A histidine on a helix of the target, directly beside a second histidine, is the most distinctive residue of the site considered here. The target is an acyl-CoA dehydrogenase from Burkholderiales, possibly a single domain of the enzyme, and the binder is a nanobody. All structures and outcomes are computed rather than measured, with each mutation judged by how favorable the interface looks in a predicted model.

The target sequence is: MLLEVLTPIAKSWPSEWCLEANSLAIQVHGGYGYTRDFPVEQYWRDNRLNMIHEGTHGIQGLDLLGRKVVMDGGAGLKLLATTIHHTIARAGQAAGLAEHGAALAAALQRLGAATQAAWSTGEPEDALANATPYLQAFGHVVLAWTWLEVALAAQAAAGQPAAFVQGKLQACRYFFAFELPKIDAWLGVVASRSAVCRDMQEDWF

The starting nanobody is: QVQLQESGGGLVQAGGSLRLSCAASGSVESDDAMGWYRQAPGKQREFVAISDDRRIDYAGSVKGRFTISRDNAKNTVYLQMNSLEPEDTAVYYCNVAKLFNEYWGQGTQVTVSA

Predicted complex (target, then binder):
Amino acid sequence: MLLEVLTPIAKSWPSEWCLEANSLAIQVHGGYGYTRDFPVEQYWRDNRLNMIHEGTHGIQGLDLLGRKVVMDGGAGLKLLATTIHHTIARAGQAAGLAEHGAALAAALQRLGAATQAAWSTGEPEDALANATPYLQAFGHVVLAWTWLEVALAAQAAAGQPAAFVQGKLQACRYFFAFELPKIDAWLGVVASRSAVCRDMQEDWF
Amino acid sequence: QVQLQESGGGLVQAGGSLRLSCAASGSVESDDAMGWYRQAPGKQREFVAISDDRRIDYAGSVKGRFTISRDNAKNTVYLQMNSLEPEDTAVYYCNVAKLFNEYWGQGTQVTVSA
């Protein structure tokens, strides 16, 4: 069940996020990134091709919003949300992570409100009009959750170099500060049920 | 759309025990997360315990002394608090995390005297 909800995100978002993360790693490490991370460079090229060959983000967004979220009465989405809430609770006990937990809870609430707004007319055409920004926002919420789990694990890790731990914590802060806020614009479009793309006519070009 | 009512708070001597209850009204399912938080005077609210039908998590400071449990037929979550210490003195809040939303009770006072 949880896998079914995450599959559209896994096909789309890991490729895009891996490219961004690898770019940041290369910028930080300079030549070290190139010499030690040959599999990373190969993975970056493979991810680009996967995005081209696996179809469009639009198709993955339609699958997520139109099927996976509503499948089995929303059971998969419920399991994901419950799992995220356990992470948020644990973050409230961890030094410096409680604010990230609060931000993730707020992001989850906004995602839920946009999902309900998208389906408010009961018409699939209205609900699915903006599936691509929905996939982007949903994926960012899942990635924020993943970064919070990484941060919790890094703080609990014994025997890891201090620089490795600090790197993970800083990447978590970066995602919450720079990437997670992007969902507001995407979810605004989703909640509006904008018909701009759906109503476009071929002969207007 | 979920209302929560805590009970079972009170005054207890150090080393004693209390059992808190939280009855939920409205739609709460066994796979919704229910939990307990507490807030001591002058401090931020802190996590105590959270449970759903698959897993339980505890705060490190209460692990081994406190036990969370649920009666799904009654939509009720419990917190059994043993070996209480003065530092456990706080208002204890019930929480339900349902899909994208959280719901909170009004709290029950627990006071542990030395």

Residues are numbered sequentially along each chain, without an antibody numbering scheme. The histidine in question is the target's H86, which the nanobody meets with CDR2, while CDR3 covers the adjacent H85 and a nearby hydrophobic patch. Acidic residues of CDR1 face the target's K78, and framework residue F47 lies against the target's A89 and Q93. Each mutant is made from, and compared with, the working design, meaning the best sequence up to that point.

The first mutant, A59L, enlarges a CDR2 alanine that rests against the target's Q93. It is predicted to be deleterious and is set aside. The model cannot place this binder reliably, so its contacts are unknown, but leucine may need more room than this spot offers.

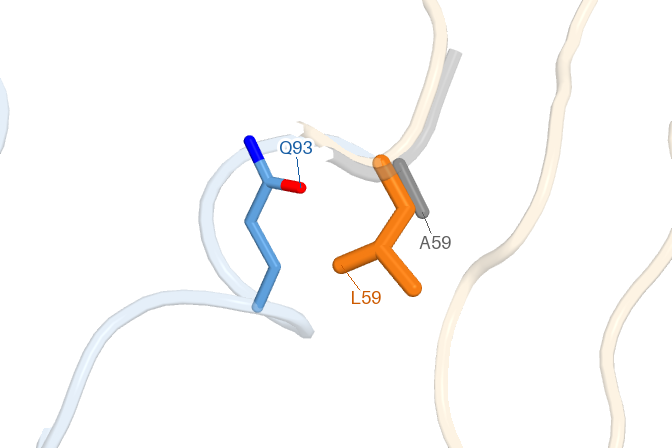
A59L beside the target's Q93, with the old side chain in gray, the new one in orange and target residues in blue. In every panel, a dashed line is a polar contact in that particular model; some don't hold up in repeat predictions, and the text doesn't count them.

D52Y replaces a CDR2 aspartate that lies against the target's H86 and hydrogen-bonds to it. The mutation is expected to hurt, and no dependable binding mode emerges. A large aromatic ring probably cannot reproduce the close approach of a short polar side chain.

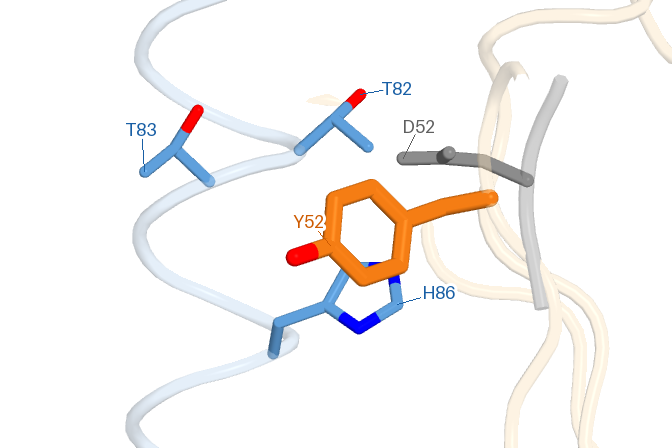
D52Y, overlaid on the working design's pose, with the target's T82, T83 and H86.

D52H exchanges the same partner of the target's H86 for a histidine. This is predicted to destabilize the complex, leaving the binder's position uncertain. An imidazole can both donate and accept hydrogen bonds, so its bulk or geometry is a likelier obstacle than a lack of polarity.

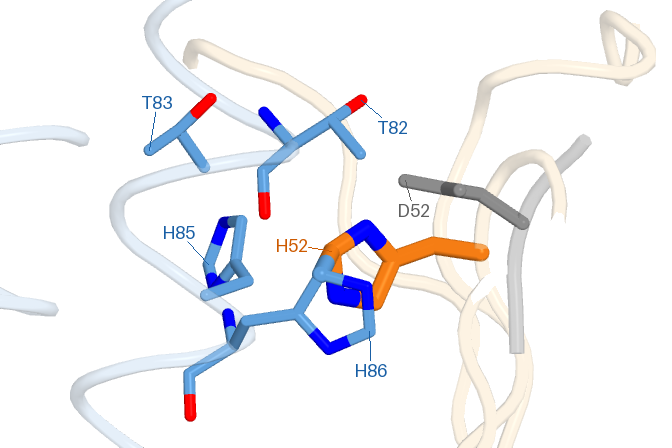
D52H with the target's T82, T83, H85 and H86.

In D52Q, the carboxylate bonded to the target's H86 becomes a neutral amide on a longer chain. The prediction is again deleterious, with no well-defined pose, and D52 stays. All three replacements are larger than aspartate, which suggests limited space, although each also removes a charge.

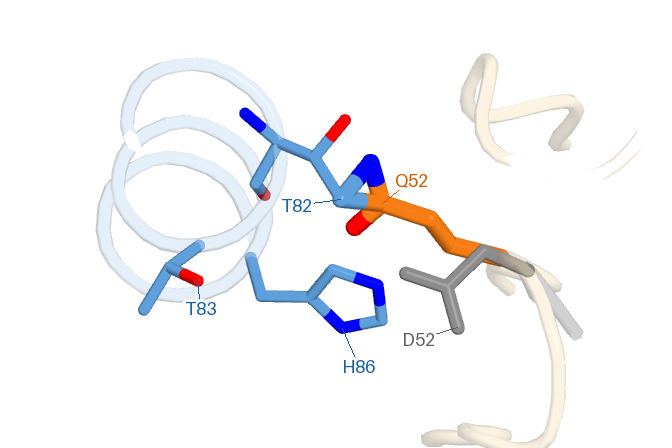
D52Q with the target's T82, T83 and H86.

I50S shortens a CDR2 isoleucine in contact with the target's H86 and A89. The change is expected to hurt and is not retained. The pose is unresolved, but a small polar serine would plausibly leave these residues without their nonpolar cover.

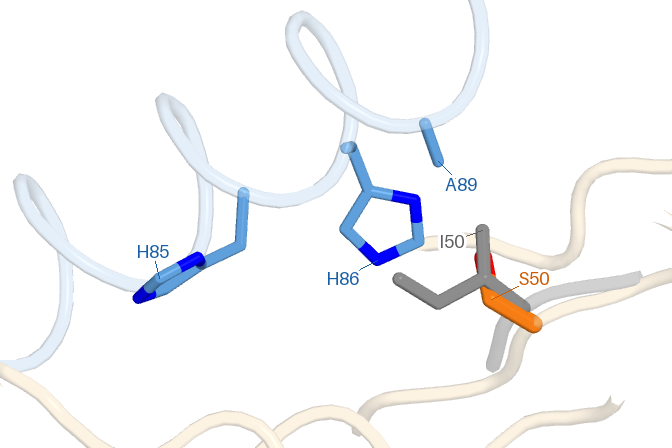
I50S, superimposed on the working design's pose, with the target's H85, H86 and A89.

The next mutant combines D32L in CDR1 with S51Y in CDR2. D32 forms a salt bridge with the target's K78, whereas S51 only grazes the target's H86. Together the mutations are predicted to destabilize the complex, and both are dropped. Without a trustworthy model, loss of the charge pair cannot be distinguished from crowding by the tyrosine.

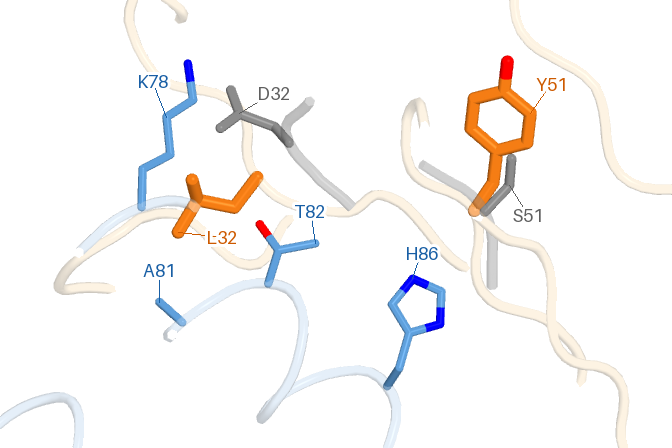
D32L and S51Y with the target's K78, A81, T82 and H86.

A59Q puts a polar side chain in place of the alanine touching the target's Q93. It is predicted to be deleterious, and the binder finds no settled placement. Leucine and glutamine differ in polarity yet fare alike, so size is the simplest explanation.

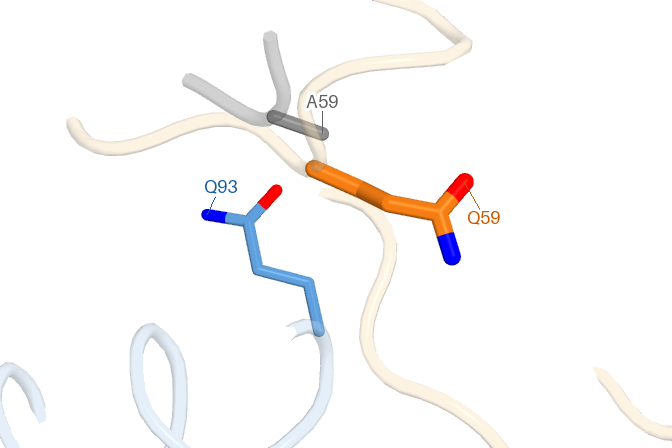
A59Q beside the target's Q93.

I50L and R55S are introduced together in CDR2. I50 touches the target's H86 and A89, and R55 lies along that H86, close to the like charge of the target's R90. The pair is expected to hurt, so the starting sequence remains the working design. No reliable pose is available, and either the altered branching at position 50 or the loss of the long arginine could be responsible.

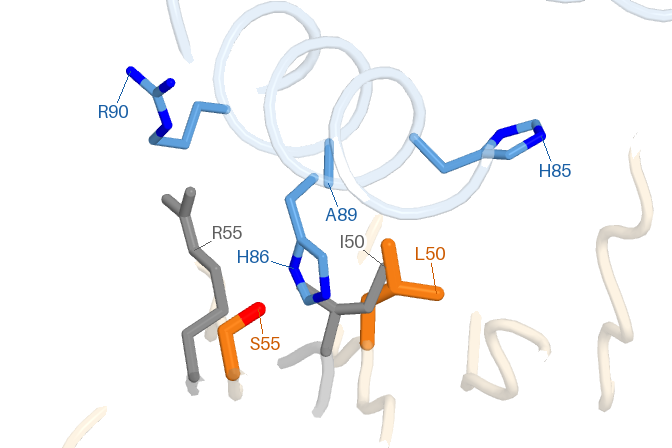
I50L and R55S with the target's H85, H86, A89 and R90.

D31F with E102Q removes two negative charges. D31 in CDR1 touches the target's K78 and forms a salt bridge with it, while E102 in CDR3 leans on the target's H85. This mutant is predicted to stabilize the complex substantially and becomes the working design.

F31 has no persistent partner on the target, whereas Q102 stays against H85 and gains a hydrogen bond, involving backbone, with the target's Q109. The rest of the binder adjusts as well. Its D57 comes to lie against the target's H86, G60 takes over from F47 in contacting the target's Q93, and E29 loses its salt bridge with the target's K78. A better seating of the whole nanobody may explain the gain, but neither mutation is tested alone, so neither can be given the credit.

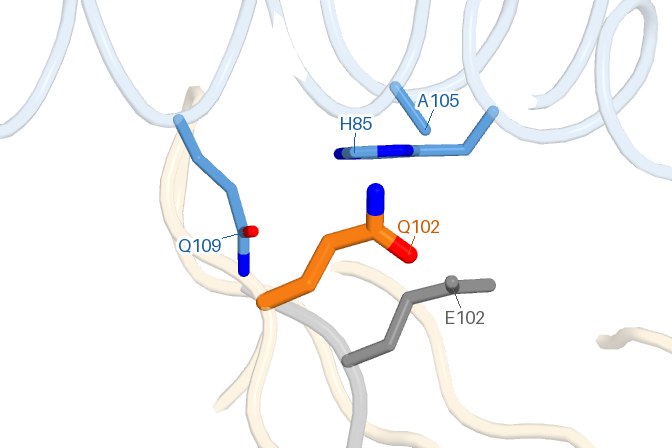
E102Q with the target's H85, A105 and Q109.

F100L alters the CDR3 phenylalanine lodged among the target's L77, A81, L108, L111, G112 and F138. It is predicted to be strongly deleterious, and the phenylalanine is kept. Leucine still reaches the three leucines and the glycine but loses A81 and F138, and the binder's G60 gives up its hydrogen bond to the target's Q93. Hydrophobicity alone appears insufficient, probably because a broad ring fills this pocket more completely.

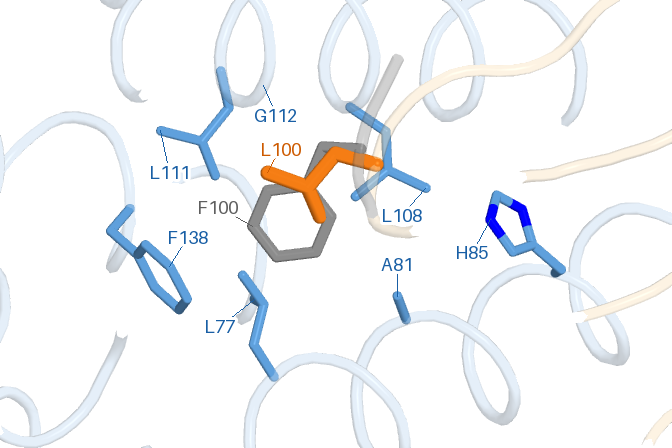
F100L among the target's L77, A81, H85, L108, L111, G112 and F138.

D32Y changes the CDR1 aspartate that, in this working design, rests against the target's K78. The mutation is expected to hurt considerably and is discarded. Tyrosine touches both K78 and T82 of the target, and the binder's F47 and A59 meet the target's Q93. However, D57 no longer lies against the target's H86, and Q102 loses its bond to the target's Q109. The ring may shift the binder while also removing a useful negative charge near the lysine.

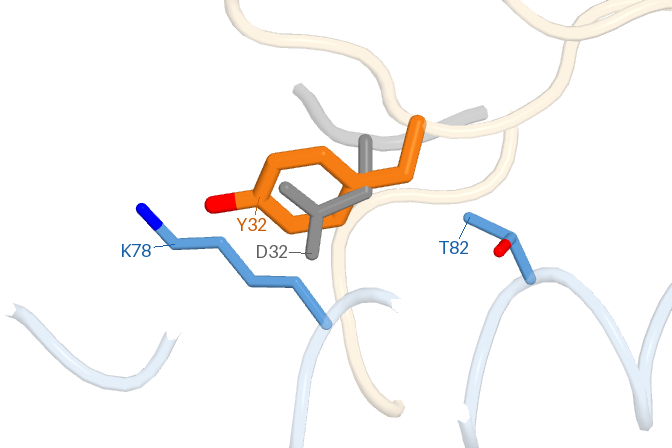
D32Y with the target's K78 and T82.

D52S returns to the CDR2 aspartate, which now touches the target's T82 and hydrogen-bonds to both T82 and H86. The mutation is predicted to be beneficial and is carried forward. Serine lets go of T82 but keeps the bond to H86 and sits against its ring. Elsewhere in the binder, F47 regains the target's Q93 and D57 eases away from that ring. Given the results with tyrosine, histidine and glutamine, the position seems to need a compact hydrogen-bonding group and not a charge.

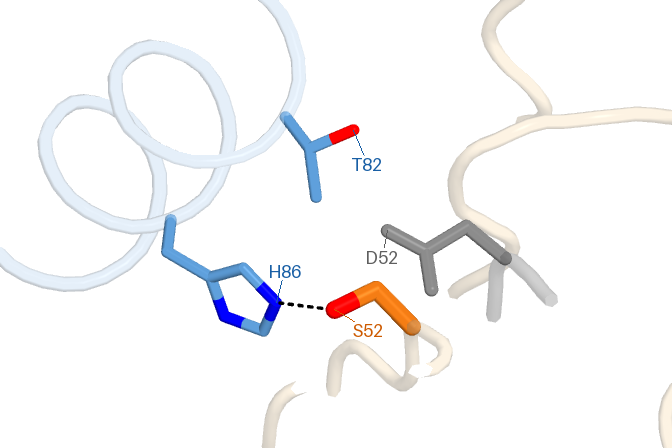
D52S with the target's T82 and H86.

S52K is then paired with F100L, changing both the serine bonded to the target's H86 and the ring in the pocket around the target's L108 and F138. The combination is predicted to destabilize the complex severely and is rejected. No credible pose remains. F100L was already costly alone, so the lysine's share is unknown, although a long side chain would be expected to fit poorly here.

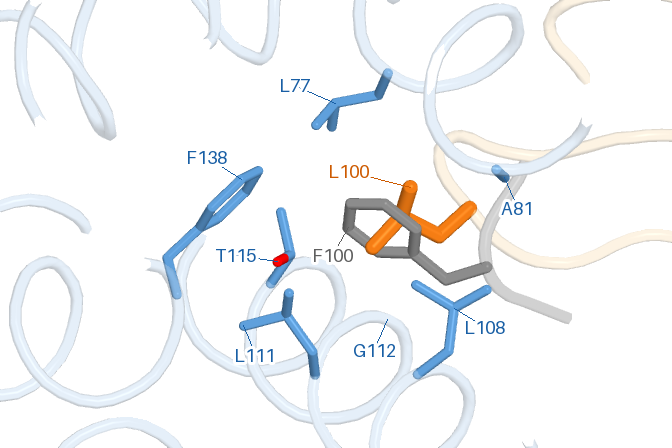
F100L with the target's L77, A81, L108, L111, G112, T115 and F138.

Another mutant joins I50S to N101T. I50 now spans the target's H85, H86 and A89, while N101 in CDR3 just brushes the target's Q109, G112 and Q116. A strongly deleterious effect is predicted, and neither mutation is adopted. The binder's placement is again uncertain. The earlier result for I50S makes it the likely cause, but a contribution from threonine cannot be excluded.

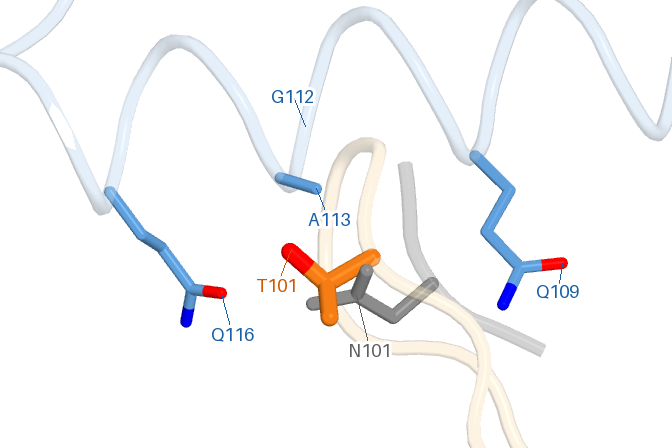
N101T with the target's Q109, G112, A113 and Q116.

R54W replaces a CDR2 arginine that touches the target's L79. It is expected to help and joins the working design. Tryptophan keeps L79 and extends over the target's T82 and T83. A leucine and two threonines offer a largely nonpolar, uncharged surface, which probably suits a flat indole better than a flexible cation.

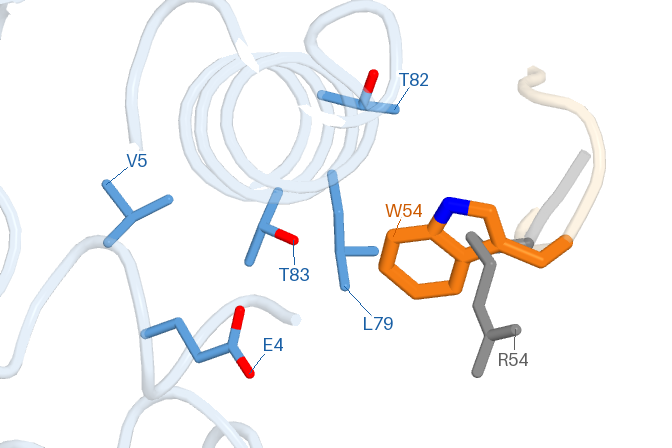
R54W with the target's E4, V5, L79, T82 and T83.

R55E reverses the charge of the arginine lying along the target's H86 and near its R90. The mutation is predicted to destabilize the complex markedly, and R55 is retained. Glutamate stays against H86 and even hydrogen-bonds to it, but the binder's D57 loses the target's R90 and F47 loses the target's G92. The contacts do not fully explain so large a penalty. One possibility is that another carboxylate near the binder's D53 and D57 unsettles the loop.

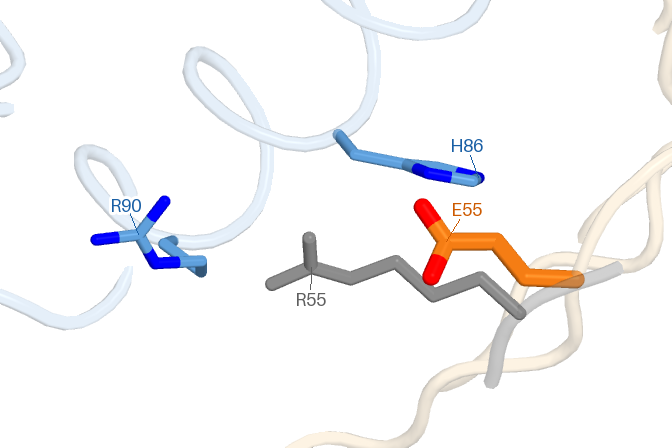
R55E with the target's H86 and R90.

I50F and Q102Y introduce two aromatic rings. I50 covers the target's H85, H86 and A89, and Q102 touches that H85 and hydrogen-bonds to it. The pair is expected to hurt greatly, leaving the working design unchanged.

F50 keeps the same partners, while Y102 holds on to H85, reaches the target's I88 and A105, and makes a backbone-mediated hydrogen bond with its Q109. The binder's D53 gains a salt bridge with the target's K78, and R55 bonds to the target's H86, but S52 loses that histidine entirely. Added bulk may displace CDR2, although the two mutations cannot be separated. New contacts evidently do not guarantee a better prediction.

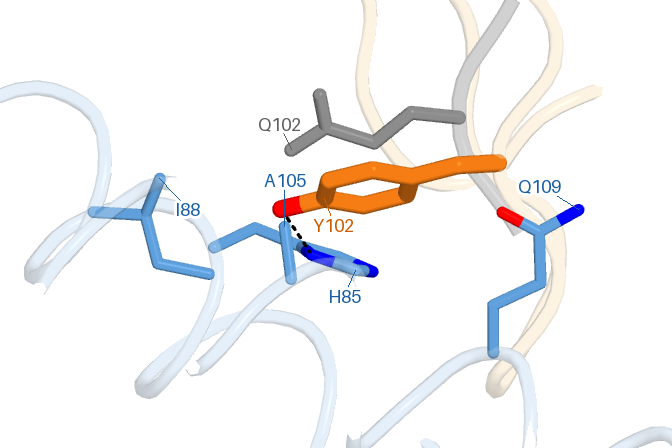
Q102Y with the target's H85, I88, A105 and Q109.

The best design overall carries D31F, D52S, R54W and E102Q. It is predicted to form a far more favorable complex than the starting nanobody, and its interface is modelled with confidence.

Its sequence is: QVQLQESGGGLVQAGGSLRLSCAASGSVESFDAMGWYRQAPGKQREFVAISSDWRIDYAGSVKGRFTISRDNAKNTVYLQMNSLEPEDTAVYYCNVAKLFNQYWGQGTQVTVSA

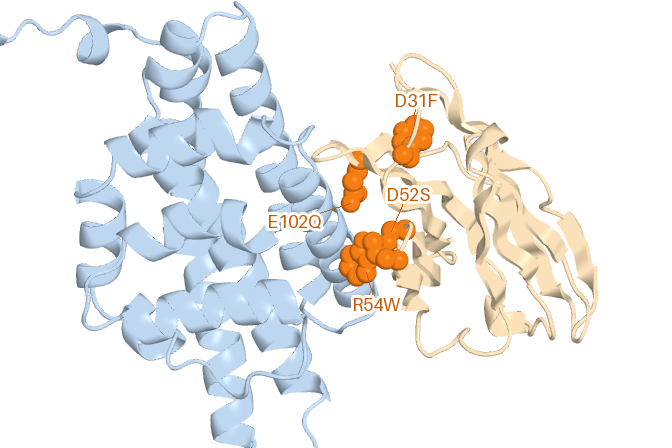
The final complex, with the target in pale blue, the binder in pale orange and side chains that differ from the start as orange spheres.

The predictions favor a binder that fits closely around the target's two histidines and fills the neighboring hydrophobic pocket. At the target's H86, they favor a small hydrogen-bonding residue at binder position 52, accompanied by isoleucine at 50, arginine at 55 and aspartate at 57. The target's H85 is met by A97, L99 and Q102, although the glutamine's benefit is seen only together with F31. Aromatic side chains are favored at position 100, in the pocket lined by the target's L108, L111 and F138, and at position 54, over the target's L79, T82 and T83. Aspartate at 32 complements the target's K78, and framework residues F47 and G60 hold the edge near the target's G92 and Q93.

The changes to avoid, on these predictions, are larger side chains at binder positions 52 and 59, serine at 50, leucine at 100, tyrosine at 32 and glutamate at 55, however attractive that charge looks beside the target's R90.